The target is acylphosphatase from Paucilactobacillus nenjiangensis, possibly one domain of a longer protein: MESIKITVTGRVQHVGFRWSVASLAQRLNIKGFVKNLPNGDVYIEAEGPTSMIAEFTKRVQNGPTPLASVEYVDVVNQPLQSFIDFQIR

The binder is a nanobody, numbered here sequentially along its chain, and it starts as: QVQLVESGGGLVQAGGSLRLSCAASGRTSSIDVMGWFRQAPGKERESVAAILIRSGSTHYADSVKGRFTISRDNSKNTVYLQMNSLKPEDTAVYYCAAVAVVDSDTGESEGYWGQGTQVTVSS

This is the structural model for those sequences.
Amino acid sequence: MESIKITVTGRVQHVGFRWSVASLAQRLNIKGFVKNLPNGDVYIEAEGPTSMIAEFTKRVQNGPTPLASVEYVDVVNQPLQSFIDFQIR
Amino acid sequence: QVQLVESGGGLVQAGGSLRLSCAASGRTSSIDVMGWFRQAPGKERESVAAILIRSGSTHYADSVKGRFTISRDNSKNTVYLQMNSLKPEDTAVYYCAAVAVVDSDTGESEGYWGQGTQVTVSS
């Protein structure tokens, strides 16, 4: 089990990005949340099996939809948060 | 492909209620998320409510929590938005939206939008 914080920079708000992240998390059994930040970035906390976290991060970096343009992703490890679901905040 | 058709919009007095419907057709088995966005004049389109199809989890914008309820008909690919205690600031075009997986191995997905239905809340 691994828990990470992800900050996504790019053209990533107002194009269904948070919903695409939630779709991906649901399929990979990732728990946590996704939210928009006031500066235009998207912030994610993701918790799950190490292999699923790696796949999740890869898909987020590549852009989970063709309408989003991910320019930069910052990933930081964190202690397990024991999330029970994945939320769109 | 996925097609989404909204219905149920209209004019209502403040404090009133409306129920929106969205019927999905086409490749509906690939839909992972359905729900609603809205766009008021001069504002950007914002997420209102979503339901994650596989888990049934529901999610709401803070501005509508406690007033709006999203639900799904399991036997039909239809989602509903029950809007109670409506306010003039809820006036917007409401769009049904869906995210569908197009590659199950990679989780690649696409977004789909309905044509929109007008909701107008008079004071």

Structures and binding effects alike are computed here, not measured, and any of them may be mistaken.

Could G107L, in the binder's CDR3, weaken the interaction with the target?

Unlikely; it is predicted to strengthen it by a large margin, so G107L joins the working design. Gly107 has no side chain and only comes near the target's Arg27 and Arg59. Leu107 packs against Leu24, Arg27 and Leu28. The likely reason is simple: a nonpolar side chain now covers a surface that glycine left bare. Nearby, the binder's Leu52 also picks up Ala22 and Ile88, while His59 loses Gln87 and Glu110 loses Pro66.

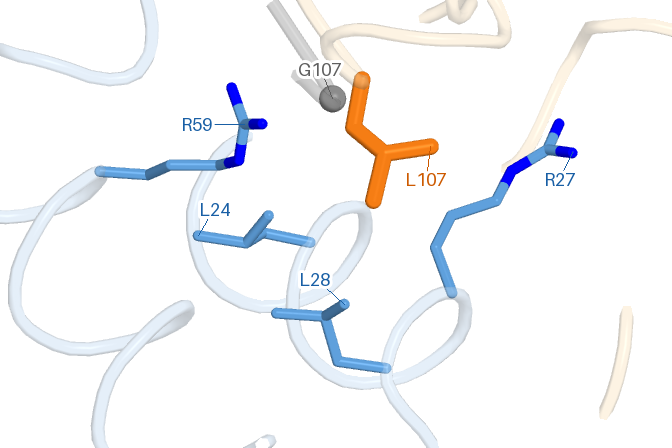
G107L in close-up, with the old side chain gray, the new one orange, and target residues Leu24, Arg27, Leu28 and Arg59 blue. Each close-up shows one of several predicted models, with close polar atoms joined by dashes; the text goes by what most predictions agree on, which may be fewer bonds.

Would a variant with D32Q in CDR1 and A98M in CDR3 bind the target better or worse than the working design?

Far worse, according to the prediction, so the working design stays. Asp32 hydrogen-bonds to the target's Ser23 and forms a salt bridge with Arg27, while its backbone bonds to Gln26. Gln32 merely sits near all three. Glutamine is neutral and cannot replace the salt bridge, which probably matters. Residue 98 only grazes Trp19 before and after, but the two mutations are not separated here.

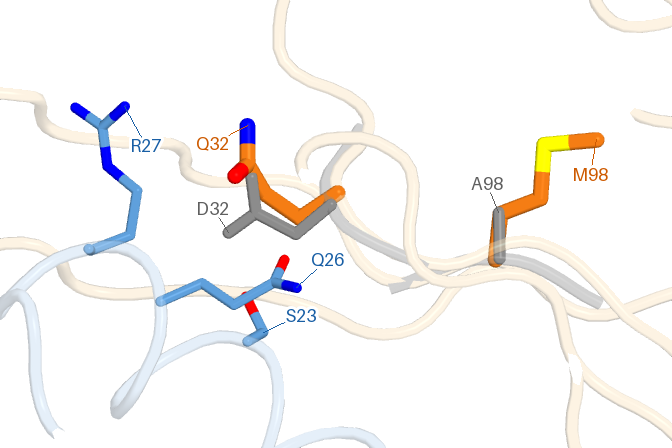
D32Q with A98M in close-up, beside target residues Ser23, Gln26 and Arg27.

I'm worried that V99H and T106G, both in CDR3, might wreck binding. Should I be?

Yes, binding is predicted to worsen greatly, and neither mutation is kept. Val99 packs on the target's Trp19; His99 instead hydrogen-bonds to the backbone of Pro64. Thr106 gives up its backbone hydrogen bond to Arg59 when it becomes glycine. The whole binder also shifts, and Asp32 and Val33 both lose their packing on Ser23. That shift may explain the drop, despite a new salt bridge from the binder's Glu44 to Arg11. Which mutation causes it is unclear.

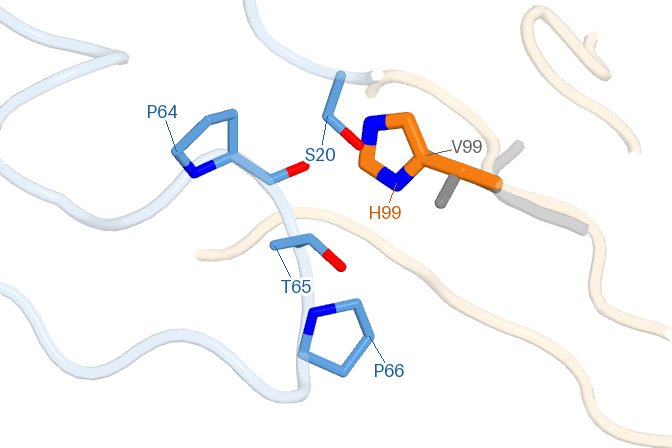
V99H in close-up, the old binder laid onto the new pose, with target residues Ser20, Pro64, Thr65 and Pro66.

Any binding penalty from S29T in CDR1 together with L52M in CDR2?

None is predicted, and no bonus either; the working design is unchanged. Residue 29 stays at the edge of the target's Arg27 in both forms. Leu52 packs on Ala22, Gln26 and Ile88, and Met52 keeps the first two. Methionine is also nonpolar and of similar size, which probably makes it a fair substitute. Some neighboring contacts vanish too, including the hydrogen bond from the binder's Ser47 to Trp19, yet the prediction hardly moves.

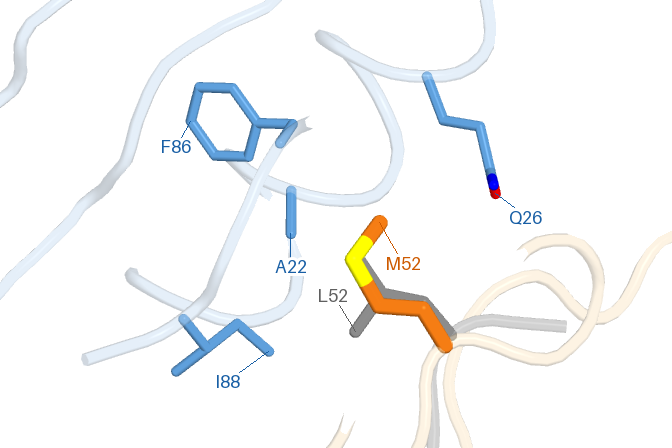
L52M in close-up, with target residues Ala22, Gln26, Phe86 and Ile88.

If S57T were made in CDR2, would you call the result a stronger or weaker binder?

Neither; it is predicted to be comparable to before, and serine stays in the working design. Ser57 lies close to the target's Phe86 and Gln87 without firm contact, and Thr57 does much the same, with Asp85 also nearby. Threonine adds only a methyl group and keeps the hydroxyl, so a small effect is reasonable. New backbone hydrogen bonds from the binder's Asp105 to Arg59 and Ser109 to Pro64 bring no clear predicted gain.

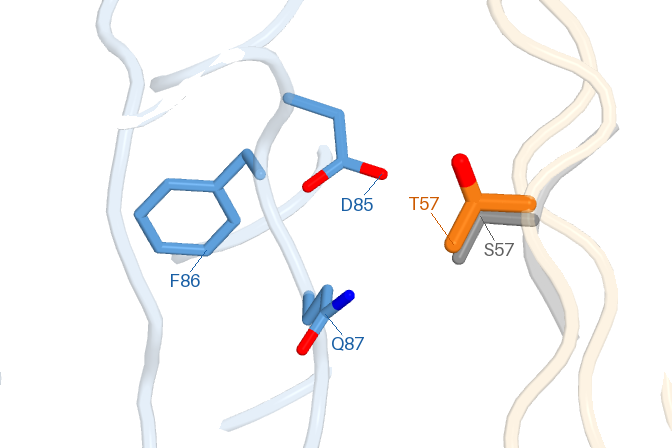
S57T in close-up, with target residues Asp85, Phe86 and Gln87.

Does D32K, in CDR1, weaken the interaction between the binder and the target?

Yes, the prediction is that it weakens it severely, so Asp32 stays. In the working design this aspartate hydrogen-bonds to the target's Ser23 and pairs its negative charge with Arg27. Lysine reverses the charge, which would put two positive groups close together. Repulsion is the likely trouble, though the model finds no dependable placement for this variant, so there are no new contacts to inspect.

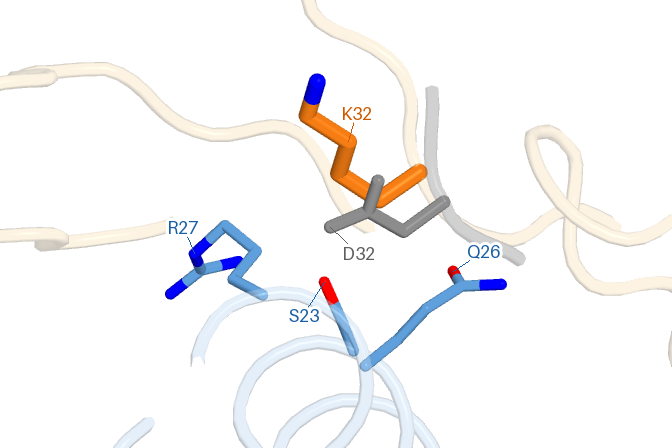
D32K in close-up, with target residues Ser23, Gln26 and Arg27.

Could G35E, at the end of CDR1, weaken the interaction with the target?

Yes, it likely weakens it, and the predicted loss is large; Gly35 is retained. The glycine sits close to the target's Trp19 without packing firmly on it. Glutamate brings both bulk and a negative charge to that spot beside a large aromatic ring. Either could be hard to accommodate. Once again the model gives no trustworthy arrangement, so the contacts cannot show which matters more.

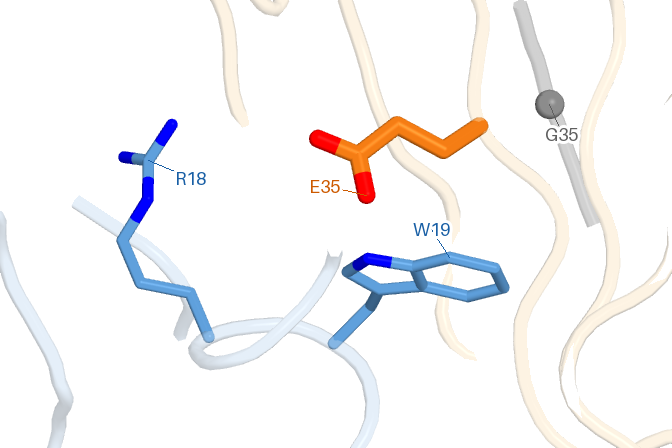
G35E in close-up, with target residues Arg18 and Trp19.

Would a variant with V101D and T106D, both in CDR3, bind better or worse than the working design?

Worse, by prediction, so neither mutation is carried forward. At first sight that is surprising: Val101 packs on the target's Arg27, and Asp101 keeps that contact while adding a salt bridge. Residue 106 holds its backbone hydrogen bond to Arg59 throughout. The one contact lost is between the binder's Leu107 and Arg27. The contacts do not really account for the result, and the two mutations cannot be judged separately.

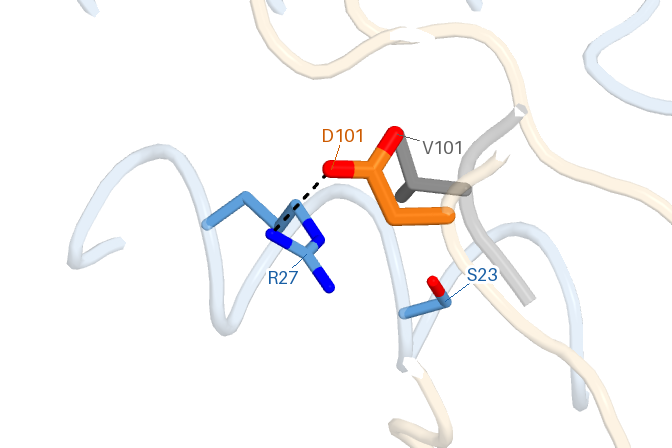
V101D in close-up, with target residues Ser23 and Arg27.

I'm worried that V99T and S109L, two more CDR3 mutations, might wreck binding. Should I be?

No, together they are predicted to enhance it, and both enter the working design. Thr99 still packs on the target's Trp19, as Val99 did. Ser109 gives up a side-chain hydrogen bond to the backbone of Pro64, and Leu109 packs instead on Ser20, Ser23 and Leu24. The broader nonpolar contact may outweigh the lost bond, but this pairing alone cannot assign the credit.

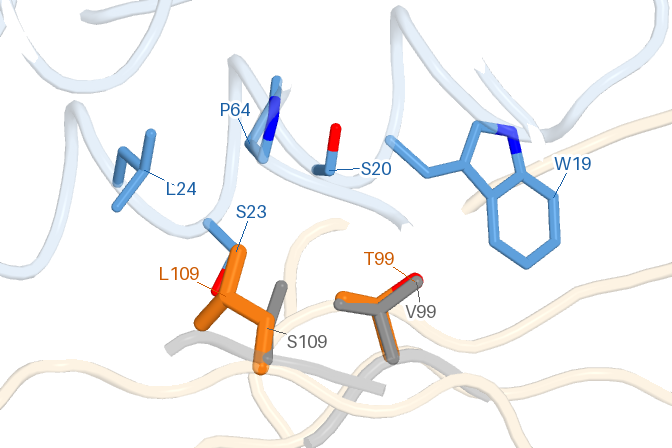
S109L and V99T in close-up, with target residues Trp19, Ser20, Ser23, Leu24 and Pro64.

Any binding penalty from T58I in CDR2 with G111N in CDR3?

None; a bonus is predicted, and both mutations join the working design. The reason is harder to see. Thr58 only skirts the target's Ile88, and Ile58 has no steady contact at all. Asn111 comes near Val15, Gly16 and Thr65, where glycine reached nothing. Elsewhere the binder's Arg54 regains packing on Gln26 and Arg27, while His59 loses a hydrogen bond to Arg18. These mixed changes do not clearly explain the gain or divide it between the mutations.

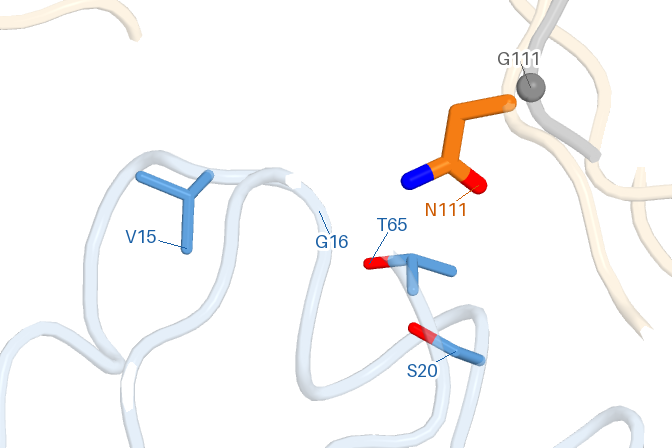
G111N in close-up, with target residues Val15, Gly16, Ser20 and Thr65.

If S30W in CDR1 and A50V in CDR2 were made, would you call the result a stronger or weaker binder?

Weaker, by prediction, so the working design keeps Ser30 and Ala50. Trp30 touches the target's Arg27 no more firmly than serine does, despite its size. Val50 holds the packing on Trp19 and adds Ile88. Around them, though, the binder's Ser47 loses its hydrogen bond to Trp19, and His59 loses one to the backbone of Ile88. Added bulk may be disturbing these neighbors, though the pair leaves open which residue is responsible.

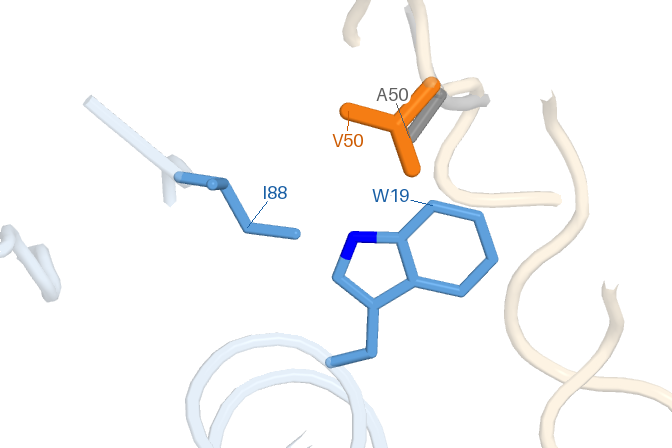
A50V in close-up, with target residues Trp19 and Ile88.

Does combining V33F in CDR1 with S55R in CDR2 weaken the interaction between the binder and the target?

Yes, a severe weakening is predicted, and the working design is left as it was. Val33 packs on the target's Trp19 and Ser23, while Ser55 lies loosely beside Gln26. Phenylalanine is much larger than valine, and arginine is both larger than serine and charged. Crowding is a plausible cause, but the model offers no reliable pose, and the two mutations are not tested apart.

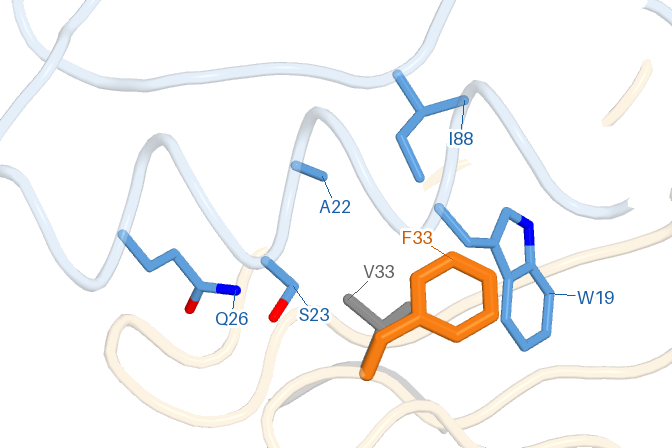
V33F in close-up, the variant laid onto the earlier design's pose, with target residues Trp19, Ala22, Ser23, Gln26 and Ile88.

Could R54K and S57Y, both in CDR2, weaken the interaction with the target?

Unlikely; it is predicted to stay similar, so neither is adopted. Arg54 packs on the target's Gln26 and Arg27. Lys54 loses that packing but keeps the backbone hydrogen bond to Gln26. Tyr57, meanwhile, packs on Gln87 and Ile88 and hydrogen-bonds through its side chain to the backbone of Ile88. One plausible reading is that the gain at 57 offsets the loss at 54.

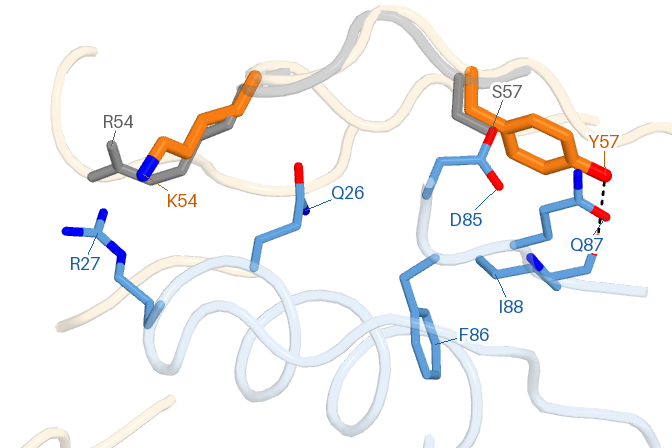
S57Y and R54K in close-up, with target residues Gln26, Arg27, Asp85, Phe86, Gln87 and Ile88.

Would a variant with S29N in CDR1 and A97E in CDR3 bind better or worse than the working design?

Worse, the prediction says, and the working design stands. Residue 29 remains at the fringe of the target's Arg27. Ala97 packs on Trp19, and so does Glu97, but a charged side chain is probably a poorer partner for that aromatic surface than a small nonpolar one. The binder's Arg54 also loses its packing on Arg27, and Thr99 its packing on Ser20. The mutations were made together, so the blame stays tentative.

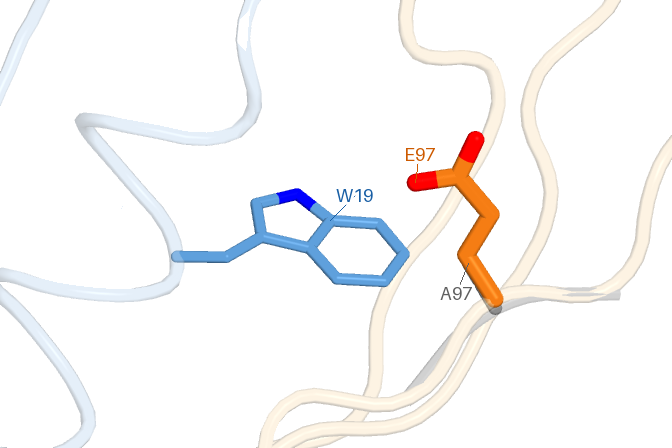
A97E in close-up, with target residue Trp19.

I'm worried that R54W in CDR2 and L109K in CDR3 might wreck binding. Should I be?

Yes, binding is predicted to worsen a great deal, and both are dropped. Trp54 preserves the contacts of Arg54 with the target's Gln26 and Arg27, including the backbone hydrogen bond to Gln26. Lys109 keeps only Ser23 of the three residues Leu109 packs on, losing Ser20 and Leu24. Swapping a nonpolar side chain for a charged one there is the likelier problem, though the pair does not prove it.

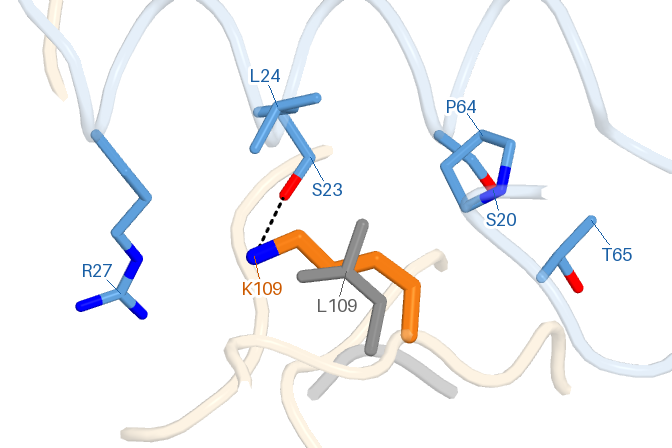
L109K in close-up, with target residues Ser20, Ser23, Leu24, Arg27, Pro64 and Thr65.

Any binding penalty from T99V in CDR3?

None is predicted, and no bonus either; threonine stays. Val99 packs on the target's Trp19 and Ser20, as Thr99 does, and adds Ser23. The two side chains are close in size, so either probably fits. This single mutation also sheds light on the earlier V99T and S109L pair: since threonine and valine now look equivalent, S109L may have supplied most of that gain, although the surrounding design has changed since.

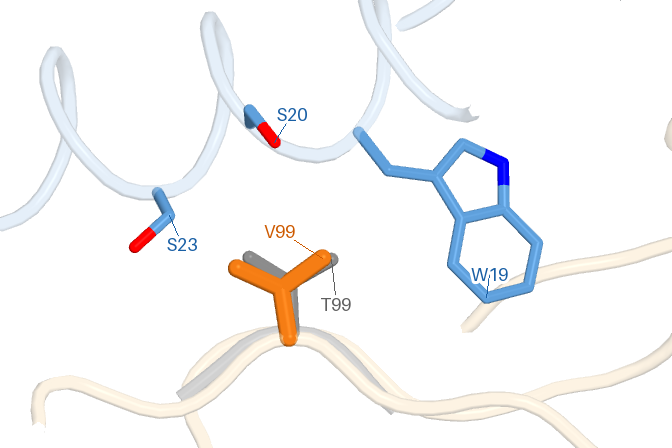
T99V in close-up, with target residues Trp19, Ser20 and Ser23.

If L52D and I53E were made in CDR2, would you call the result a stronger or weaker binder?

Much weaker, by prediction, so both original residues remain. Leu52 packs on the target's Ala22, Gln26 and Ile88, and Ile53 sits near Gln26. The variant puts two negative charges where there were two nonpolar side chains. Losing the nonpolar contact with Ala22 and Ile88 is the probable cost, but no dependable pose emerges to confirm it, and the effects remain combined.

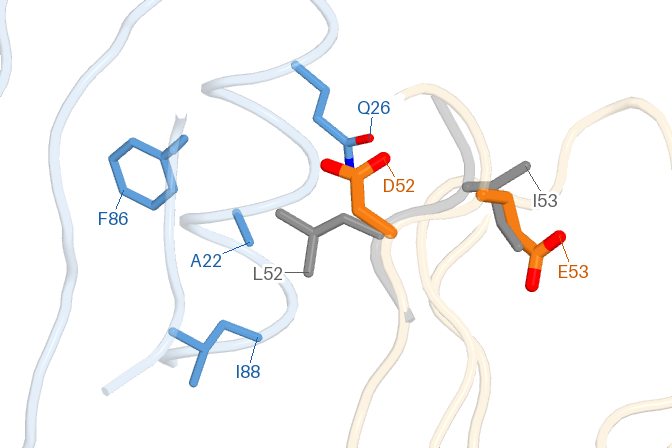
L52D and I53E in close-up, the variant laid onto the earlier design's pose, with target residues Ala22, Gln26, Phe86 and Ile88.

Does pairing T99H with L109N, both in CDR3, weaken the interaction between the binder and the target?

Yes, it is predicted to weaken it, and the working design stays unchanged. His99 packs on the target's Trp19, Ser20 and Ser23, so contact there is not lost. Asn109 swaps packing on Ser20, Ser23 and Leu24 for a side-chain hydrogen bond to the backbone of Pro64. That exchange may be unfavorable. The binder's Asp32 also loses its backbone hydrogen bond to Gln26, and the two mutations cannot be untangled.

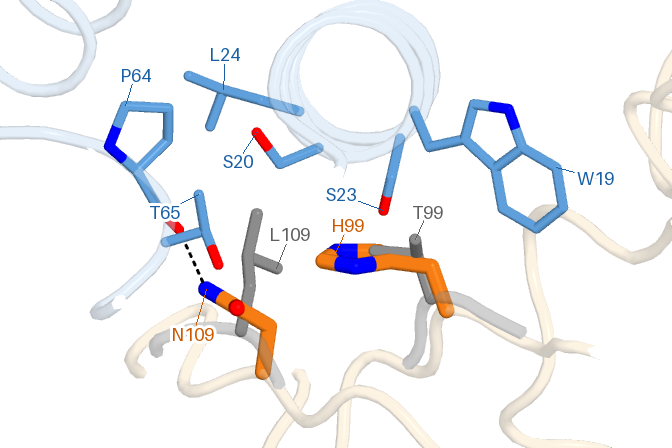
L109N and T99H in close-up, with target residues Trp19, Ser20, Ser23, Leu24, Pro64 and Thr65.

The best design overall is therefore the one carrying G107L, V99T, S109L, T58I and G111N, predicted to bind far better than the start: QVQLVESGGGLVQAGGSLRLSCAASGRTSSIDVMGWFRQAPGKERESVAAILIRSGSIHYADSVKGRFTISRDNSKNTVYLQMNSLKPEDTAVYYCAATAVVDSDTLELENYWGQGTQVTVSS

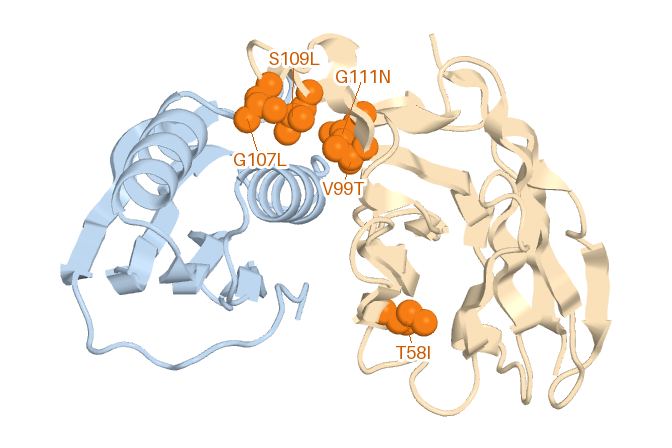
The whole final complex, with the target pale blue, the binder pale orange, and the side chains that differ from the start shown as orange spheres.

So what does this target want from a binder? The predictions favor a mostly nonpolar surface around the target's Trp19, built from Val33, Phe37, Ala50 and Ala97, with Ser47 adding a hydrogen bond. Position 99 accepts valine or threonine; histidine appears only in weaker variants, never alone. Position 35 should stay glycine.

Beside this surface, Asp32 should keep its negative charge for Arg27 and its hydrogen bond to Ser23. Leucine is clearly favored over glycine at 107. It also looks best at 109, where lysine and asparagine each did worse in company with another mutation. Position 52 wants a nonpolar side chain, leucine or probably methionine, to meet Ala22.

Position 57 is forgiving. What to avoid is charge or extra bulk pressed against Trp19, a positive charge at 32, and acidic residues around 52 and 53. Even an added salt bridge, as with V101D, is no guarantee of a better prediction.